The starting design was a nanobody, a single antibody variable domain, modelled against a TfoX N-terminal domain-containing protein from Rubellimicrobium mesophilum. Every structure and binding effect described here was computed, and none was measured.

Target sequence: MDLAMRDRDLEQRLRADLTTRDGITETTMFGSLAFLLRGNLLACASHEGLLARLGRGNEGWALALPGVTTPMSGTRSMKGWVRLPPGLAADPALRARVLDAATAFVASLPPK

Starting nanobody: EVQLVESGGGLVQAGGSLRLSCVASGIDISTSVMAWYRQPPGNERDWVATILGDTTKYADSVKGRFTVSRDNAKNTLYLQMNSLEPEDTATYYCWDIYKNIWGQGTLVTVSS

This is the structural model for those sequences.
């Protein structure tokens, strides 16, 4: 893993978007800054962009947008997640829609 | 003030057709990124379709049966629903993704 591949601008934007929400914590995971909501993984920032957990069946609207993809974990697609490359993740309106959707889904999960 | 108003819902028999309208005011629908969603009774909202420019993408469950179009002169988005099934019963919403504005919804009931 290449820790030099962090995206500090994206990290700062995600902090600004998320720190006012109740129950948000941060951790570092394999070259990314990860955000959790009440212990459940919500979103990650890295040089490859924003990964966000929208939930299976809730990601279609975002995947319909050019450049938004289903991220991979090794050979397995991460159904219910979306990846916004850095250019798309820089758009505050799109980032807000994605983070709101992720927050709504993860908030429905049992806390850990 | 920006508003989206859906209409055209109603009771229809399985196999039938119905066209929904979403009339926009306060925004220019020709340059907006729009989506259709539906909420079946007692369930969460499901993505139906997204229109961006001249491109429309659909959920697998409605592909080939539903068509999105717009009439820019009337500032109106349409959802043409053919070959309706009881599982299509839901309240249908239009959504301006970037402005995060939803309509009030219009109920479609498909009887067997």
């Amino acid at each position: 893993m290449d820790l030099a591949m962090r995206d500090r601008d994206l990290e700062q934007r995600l902090r600004a978007d998320l720190t006012t929400r109740d129950g948000i914590t941060e951790t570092t995971m394999f070259g990314s800054l990860a955000f959790l909501l009440r212990g459940n993984l919500l979103a990650c920032a890295s040089h490859e962009g924003l990964l966000a957990r929208l939930g299976r069946g809730n990601e279609g609207w975002a995947l319909a947008l050019p450049g938004v993809t289903t991220p991979m974990s090794g050979t397995r697609s991460m159904k219910g997640w979306v990846r916004l490359p850095p250019g798309l993740a820089a758009d505050p309106a799109l980032r807000a829609r994605v983070l709101d959707a992720a927050t709504a889904f993860v908030a429905s999960l049992p806390p850990k | 003030e920006v508003q989206l108003v859906e209409s055209g819902g109603g009771l229809v028999q399985a196999g039938g057709s119905l066209r929904l309208s979403c009339v926009a005011s306060g925004i220019d629908i020709s340059t907006s990124v729009m989506a259709w969603y539906r909420q079946p009774p007692g369930n969460e909202r499901d993505w139906v379709a997204t229109i961006l420019g001249d491109t429309t993408k659909y959920a697998d469950s409605v592909k080939g049966r539903f068509t999105v179009s717009r009439d820019n002169a009337k500032n109106t988005l349409y959802l043409q629903m053919n070959s309706l099934e009881p599982e299509d019963t839901a309240t249908y919403y239009c959504w301006d993704i970037y402005k995060n504005i939803w309509g009030q919804g219009t109920l479609v009931t498909v009887s067997s």

Residues are numbered sequentially along each chain, without an antibody numbering scheme. The nanobody gathered around the target's helical Trp61, using framework residues Tyr37 and Trp47 together with Trp95 and Ile97 from its third binding loop, CDR3. Trp47 also met the target's Gly60 and Ala64. From CDR2, Thr50 and Lys57 rested on Ala64, and Leu52 on the loop residue Pro66. Another helical stretch of the target, bearing Ala93, Leu94 and Arg97, faced the nanobody's Tyr98 and Asn100.

Each variant was built from the best design so far, called the template, and compared with it.

The first swap was Tyr98→Phe in CDR3. The tyrosine lay against the target's Ala93 and Leu94 and had a backbone hydrogen bond with Arg97. Predicted binding was greatly reduced, and the complex could not be modelled with confidence. Phenylalanine lacks only the hydroxyl, so that polar tip may have mattered, although the modelled contacts showed no partner for it.

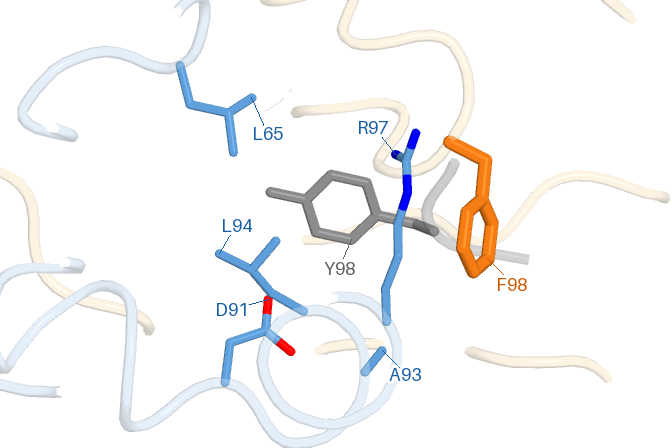
Tyr98→Phe near the target's Asp91, Ala93, Leu94 and Arg97, with the old side chain in gray, the new one in orange and target residues in blue. The close-ups each come from a single predicted structure, whose polar contacts are dashed; the description keeps to bonds found in a majority of the models.

Thr50→Ser and Asn100→Phe came together, replacing residues that touched the target's Ala64 and Arg97, respectively. The modelled interface deteriorated sharply, leaving no reliable pose. One swap removed a methyl group and the other put a bulky ring in place of a small amide; either could have been responsible.

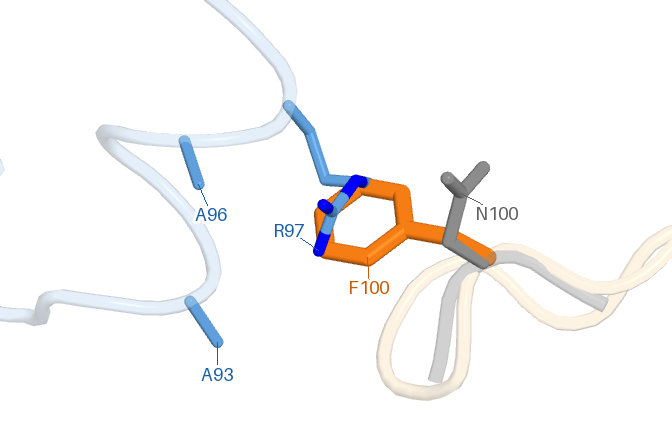
Asn100→Phe laid onto the template's pose, with the target's Ala93, Ala96 and Arg97.

Leu52→Ser shortened the CDR2 side chain that leaned on the target's Pro66. Predicted binding was essentially unchanged, and the template stayed. Serine only grazed Leu65 and Pro66, which suggests that the leucine's hydrophobic contact had been contributing little.

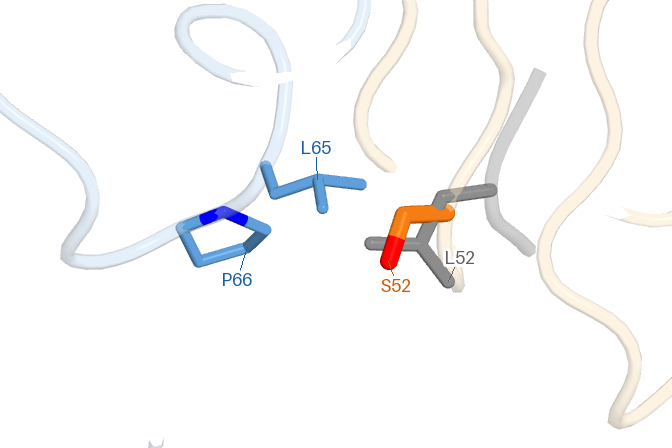
Leu52→Ser beside the target's Leu65 and Pro66.

Ile97→Tyr altered one of the nanobody residues surrounding the target's Trp61. This variant was expected to be a much weaker binder, and it found no dependable placement. A long, rigid ring may not have fitted where the compact isoleucine sat.

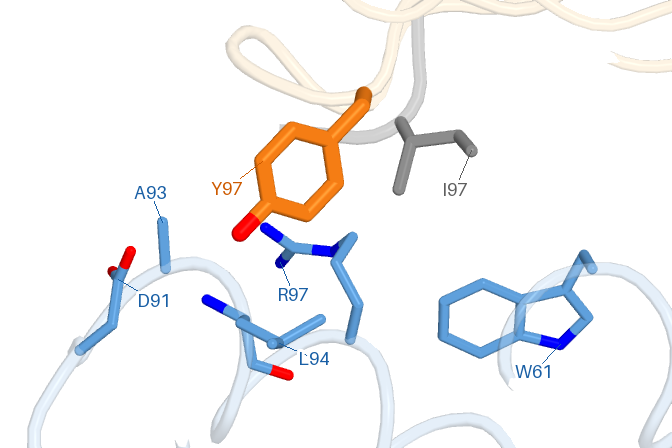
Ile97→Tyr superimposed on the template's pose, among target residues including Trp61, Leu94 and Arg97.

Tyr98→Gln put a flexible amide in place of the ring lying on the target's Ala93 and Leu94. Predicted binding fell steeply, and the pose was uncertain. Polarity alone was evidently not enough here, perhaps because glutamine has less reach and less packing surface than tyrosine.

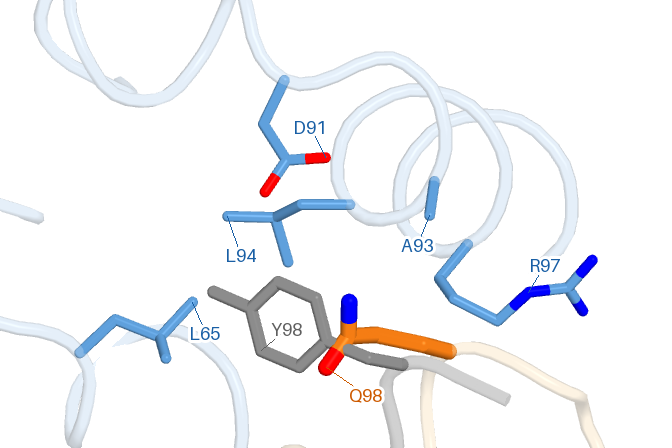
Tyr98→Gln with the target's Asp91, Ala93, Leu94 and Arg97.

In CDR2, Lys57→Leu removed the charge from a residue that contacted the target's Ala64. The modelled interface became far poorer, with no trustworthy arrangement of the two chains. Leucine would seem a reasonable neighbour for alanine, so the contacts did not explain the loss.

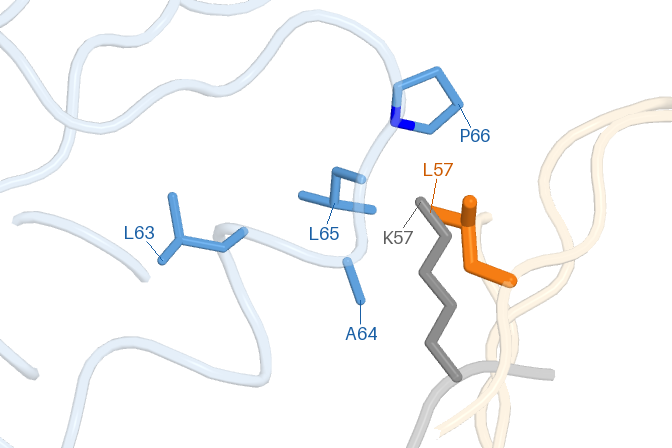
Lys57→Leu alongside the target's Leu63, Ala64, Leu65 and Pro66.

Tyr98→Glu brought an acid to the position that covered the target's Ala93 and Leu94. The expected result was much weaker binding, without a credible pose. Besides giving up the ring, the swap may have placed a negative charge uncomfortably close to the target's Asp91.

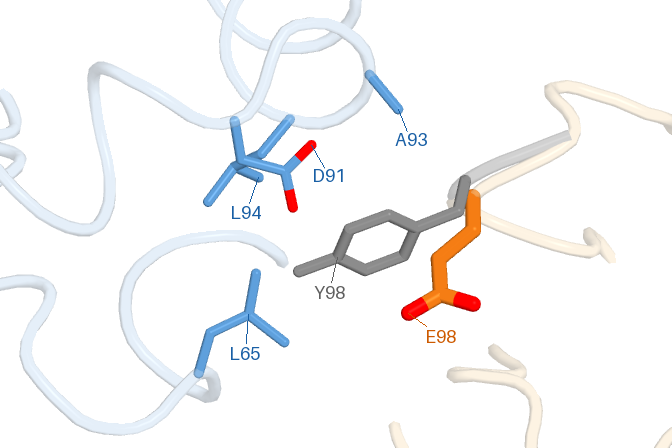
Tyr98→Glu laid onto the template's pose, near the target's Asp91, Ala93 and Leu94.

Tyr98→His was paired with Asn100→Tyr, changing both CDR3 residues that faced the target's stretch from Ala93 to Arg97. Predicted binding was severely reduced, and no convincing complex emerged. Histidine may have been too short or the new tyrosine too large, but the effects could not be separated.

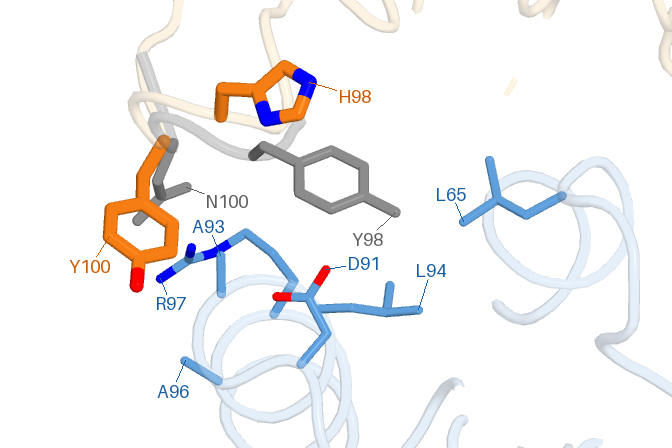
Tyr98→His and Asn100→Tyr overlaid on the template's pose, with target residues including Asp91, Ala93, Leu94 and Arg97.

Tyr98→Arg set a long, positively charged side chain where the ring had met the target's Ala93 and Leu94. Predicted binding improved, and this variant became the template. Arginine kept both contacts and the backbone hydrogen bond with Arg97, and it added a salt bridge to the target's Asp91. Its hydrocarbon stem probably stood in for the ring while its tip reached the acid. A preference for a long side chain ending in a hydrogen-bond donor would also explain why tyrosine outperformed phenylalanine, glutamine and glutamate.

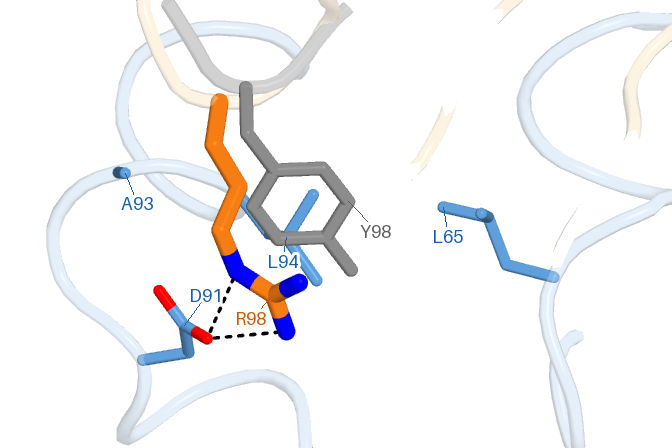
Tyr98→Arg with the target's Leu65, Asp91, Ala93 and Leu94.

The next variant combined Val33→Phe in CDR1 with Arg98→Phe. The valine only brushed the target's Leu65, whereas the arginine bridged to Asp91 and lay on Ala93 and Leu94. The modelled interface deteriorated badly and had no secure pose. Phe98 could not form the salt bridge and had already fared poorly alone, so this result said little about Phe33.

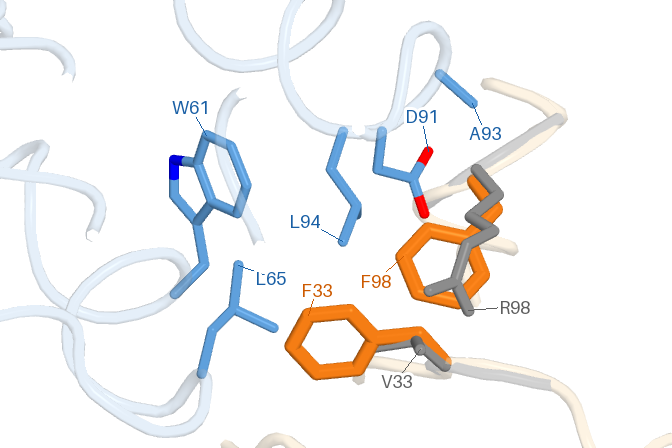
Val33→Phe and Arg98→Phe laid onto the template's pose, with the target's Trp61, Leu65, Asp91, Ala93 and Leu94.

Asn100→Met replaced the small amide resting against the target's Arg97. A far weaker binder was predicted, and its position on the target was unresolved. With the swap made alone, the loss could be assigned to position 100. A short, polar residue may suit the charged surroundings or support the shape of CDR3.

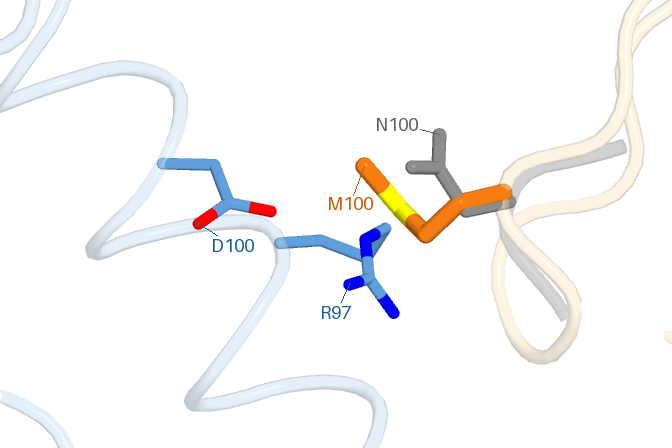
The nanobody's Asn100→Met placed on the template's pose, beside the target's Arg97 and Asp100.

Asp28→Thr and Val33→Tyr were made together in CDR1. The aspartate had no lasting contact with the target, and the valine just reached Leu65. The modelled interface improved, and both swaps were carried forward. Thr28 likewise made no persistent contact, while Tyr33 spread across the target's Leu65, Pro66 and Leu94. Covering that hydrophobic patch is a plausible explanation, but neither swap was tested alone, so a contribution from Thr28 remained possible.

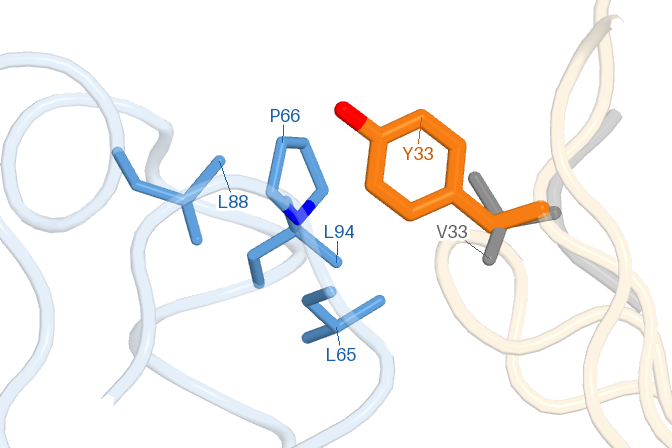
Val33→Tyr with the target's Leu65, Pro66, Leu88 and Leu94.

Leu52→Ser was then tried on this template, again replacing the leucine on the target's Pro66. The variant was expected to be a stronger binder and was adopted. Ser52 hydrogen-bonded to the backbone of Ala64 and touched Leu65. Nearby, the nanobody's Thr50 gained a hydrogen bond to the backbone of Trp61, and Lys57 reached Leu63. With Tyr33 now covering Pro66, a smaller residue may have let CDR2 settle closer. The same swap had been neutral earlier, a reminder that an effect depends on the rest of the design.

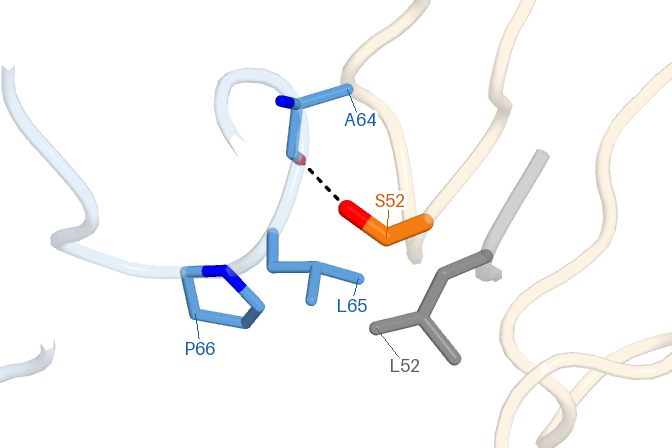
Leu52→Ser next to the target's Ala64, Leu65 and Pro66.

Tyr33→Phe took the hydroxyl off the ring covering the target's Leu65, Pro66 and Leu94. Predicted binding hardly moved, and Tyr33 was retained. Phenylalanine made the same contacts, implying that the ring did the work at this position.

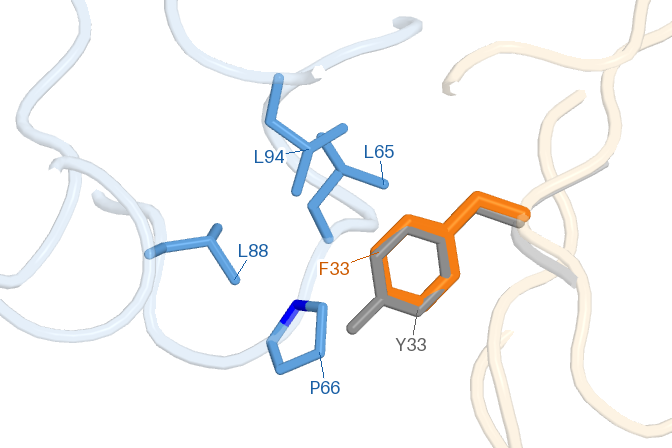
Tyr33→Phe with the target's Leu65, Pro66, Leu88 and Leu94.

Tyr33→Lys and Lys57→Glu changed the residue on the target's Leu65, Pro66 and Leu94 and the one on Leu63 and Ala64. Predicted binding was greatly reduced, and the nanobody took up a different pose. There, Lys33 had no consistent partner and Glu57 touched the target's Pro92. Putting a charge on the hydrophobic patch, reversing the charge at position 57, or both could have dislodged it.

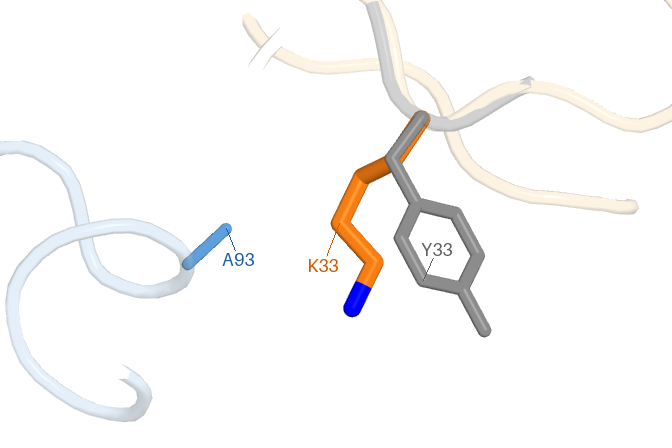
Tyr33→Lys with the target's Ala93, the previous nanobody being laid onto the new pose.

Ser52→Glu enlarged the residue that touched the target's Leu65 and hydrogen-bonded to the backbone of Ala64. The modelled interface deteriorated. Glu52 rested on Pro66 instead, while Thr50 lost its hydrogen bond to Trp61 and Lys57 its contact with Leu63. This resembled the arrangement with leucine, supporting the idea that larger side chains held CDR2 away from the target.

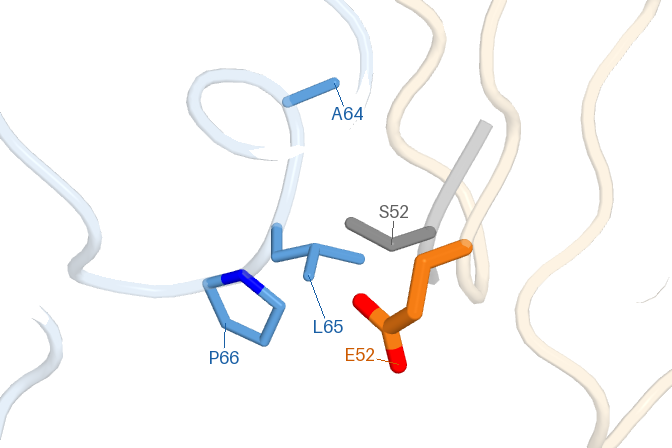
Ser52→Glu beside the target's Ala64, Leu65 and Pro66.

Lys57→Pro accompanied Asn100→Lys, altering the contact with the target's Leu63 and Ala64 and the one with Arg97. Much weaker binding was expected, and the docking geometry was unreliable. Proline could have distorted the backbone, and lysine could have been repelled by Arg97, but the pair did not reveal which mattered.

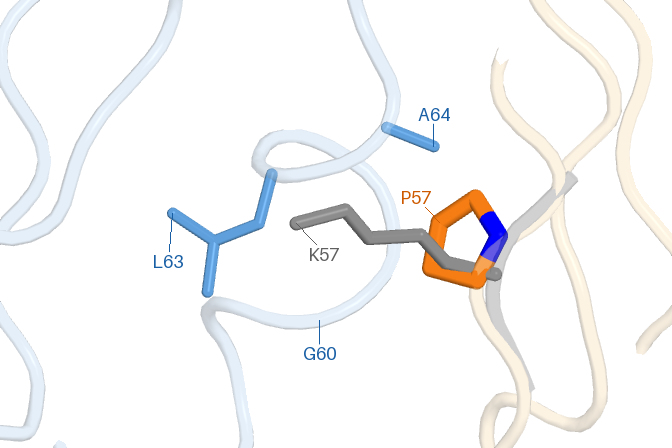
Lys57→Pro overlaid on the template's pose, near the target's Gly60, Leu63 and Ala64.

Arg98→Tyr restored the original residue in place of the arginine that paired with the target's Asp91 and lay on Ala93 and Leu94. Predicted binding was reduced. Tyrosine kept Leu94 and the backbone hydrogen bond with Arg97, but lost the salt bridge and the Ala93 contact. Tyr33 also slipped off Leu94, and both Thr50 and Ser52 lost their hydrogen bonds to the target backbone. Arg98 therefore seemed to steady the seating of the whole nanobody.

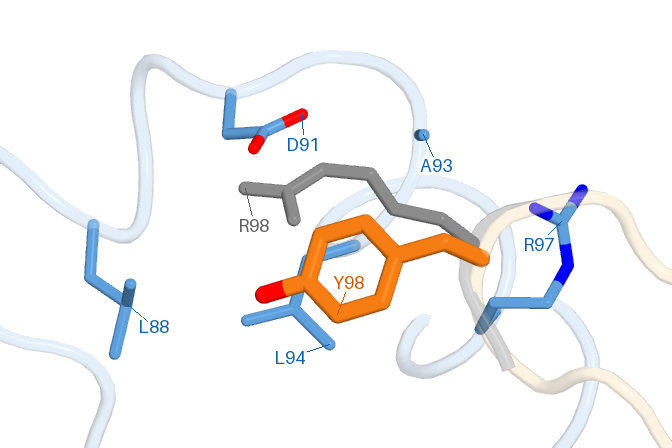
Arg98→Tyr with the target's Leu88, Asp91, Ala93, Leu94 and Arg97.

Lys57→Leu was revisited with the lysine now touching both Leu63 and Ala64 of the target. The variant was expected to be a far weaker binder and gave no well-defined complex. The same loss on two templates suggested a need for lysine's length or charge, although no charged partner appeared among its contacts.

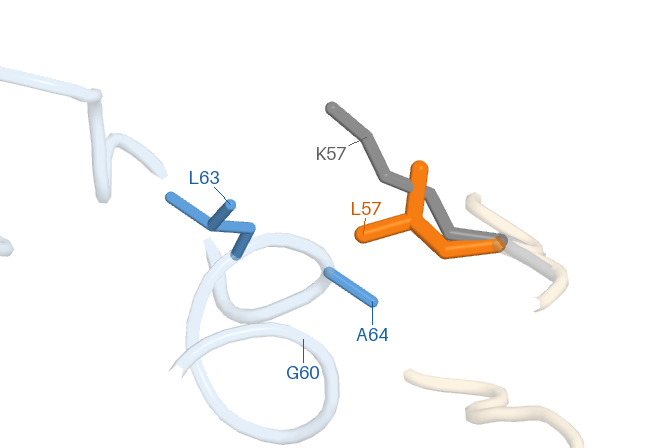
Lys57→Leu laid onto the template's pose, with the target's Gly60, Leu63 and Ala64.

The best design overall carried Asp28→Thr, Val33→Tyr, Leu52→Ser and Tyr98→Arg. Its interface was modelled with confidence, and its predicted binding was greatly improved over the start.

Final nanobody: EVQLVESGGGLVQAGGSLRLSCVASGITISTSYMAWYRQPPGNERDWVATISGDTTKYADSVKGRFTVSRDNAKNTLYLQMNSLEPEDTATYYCWDIRKNIWGQGTLVTVSS

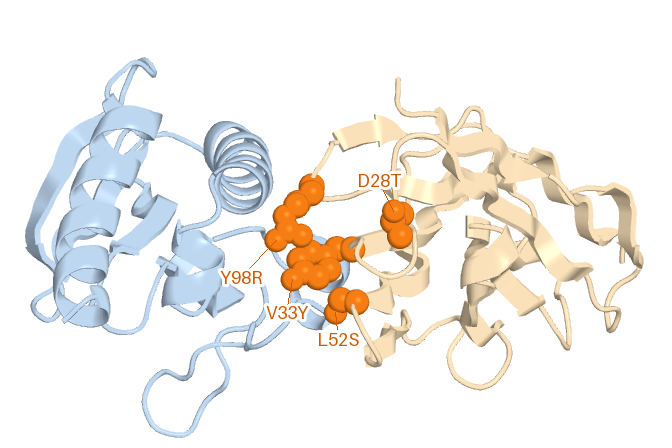
The whole final complex, with the target in pale blue, the nanobody in pale orange and the side chains that differ from the start as orange spheres.

For this target, the predictions favor a binder that surrounds Trp61 with hydrophobic side chains, here the nanobody's Tyr37, Trp47, Trp95 and Ile97, of which only the isoleucine was varied. They favor arginine at binder position 98, long enough to cross the target's Ala93 and Leu94 and pair with Asp91. At position 33, an aromatic ring suits the patch formed by the target's Leu65, Pro66 and Leu94, with tyrosine and phenylalanine about equal. With those in place, a small serine at position 52 is preferred, allowing it and Thr50 to hydrogen-bond to the target backbone at Ala64 and Trp61. Lys57 and Asn100 are best kept, since every variant that changed either had much lower predicted binding, although only leucine and methionine, respectively, were tested alone.

The predictions argue against tyrosine at binder position 97, against leucine or glutamate at 52 once the aromatic ring and arginine are present, and against phenylalanine, glutamine or an acid at 98, where the target offers a hydrophobic surface with a negative charge at its edge.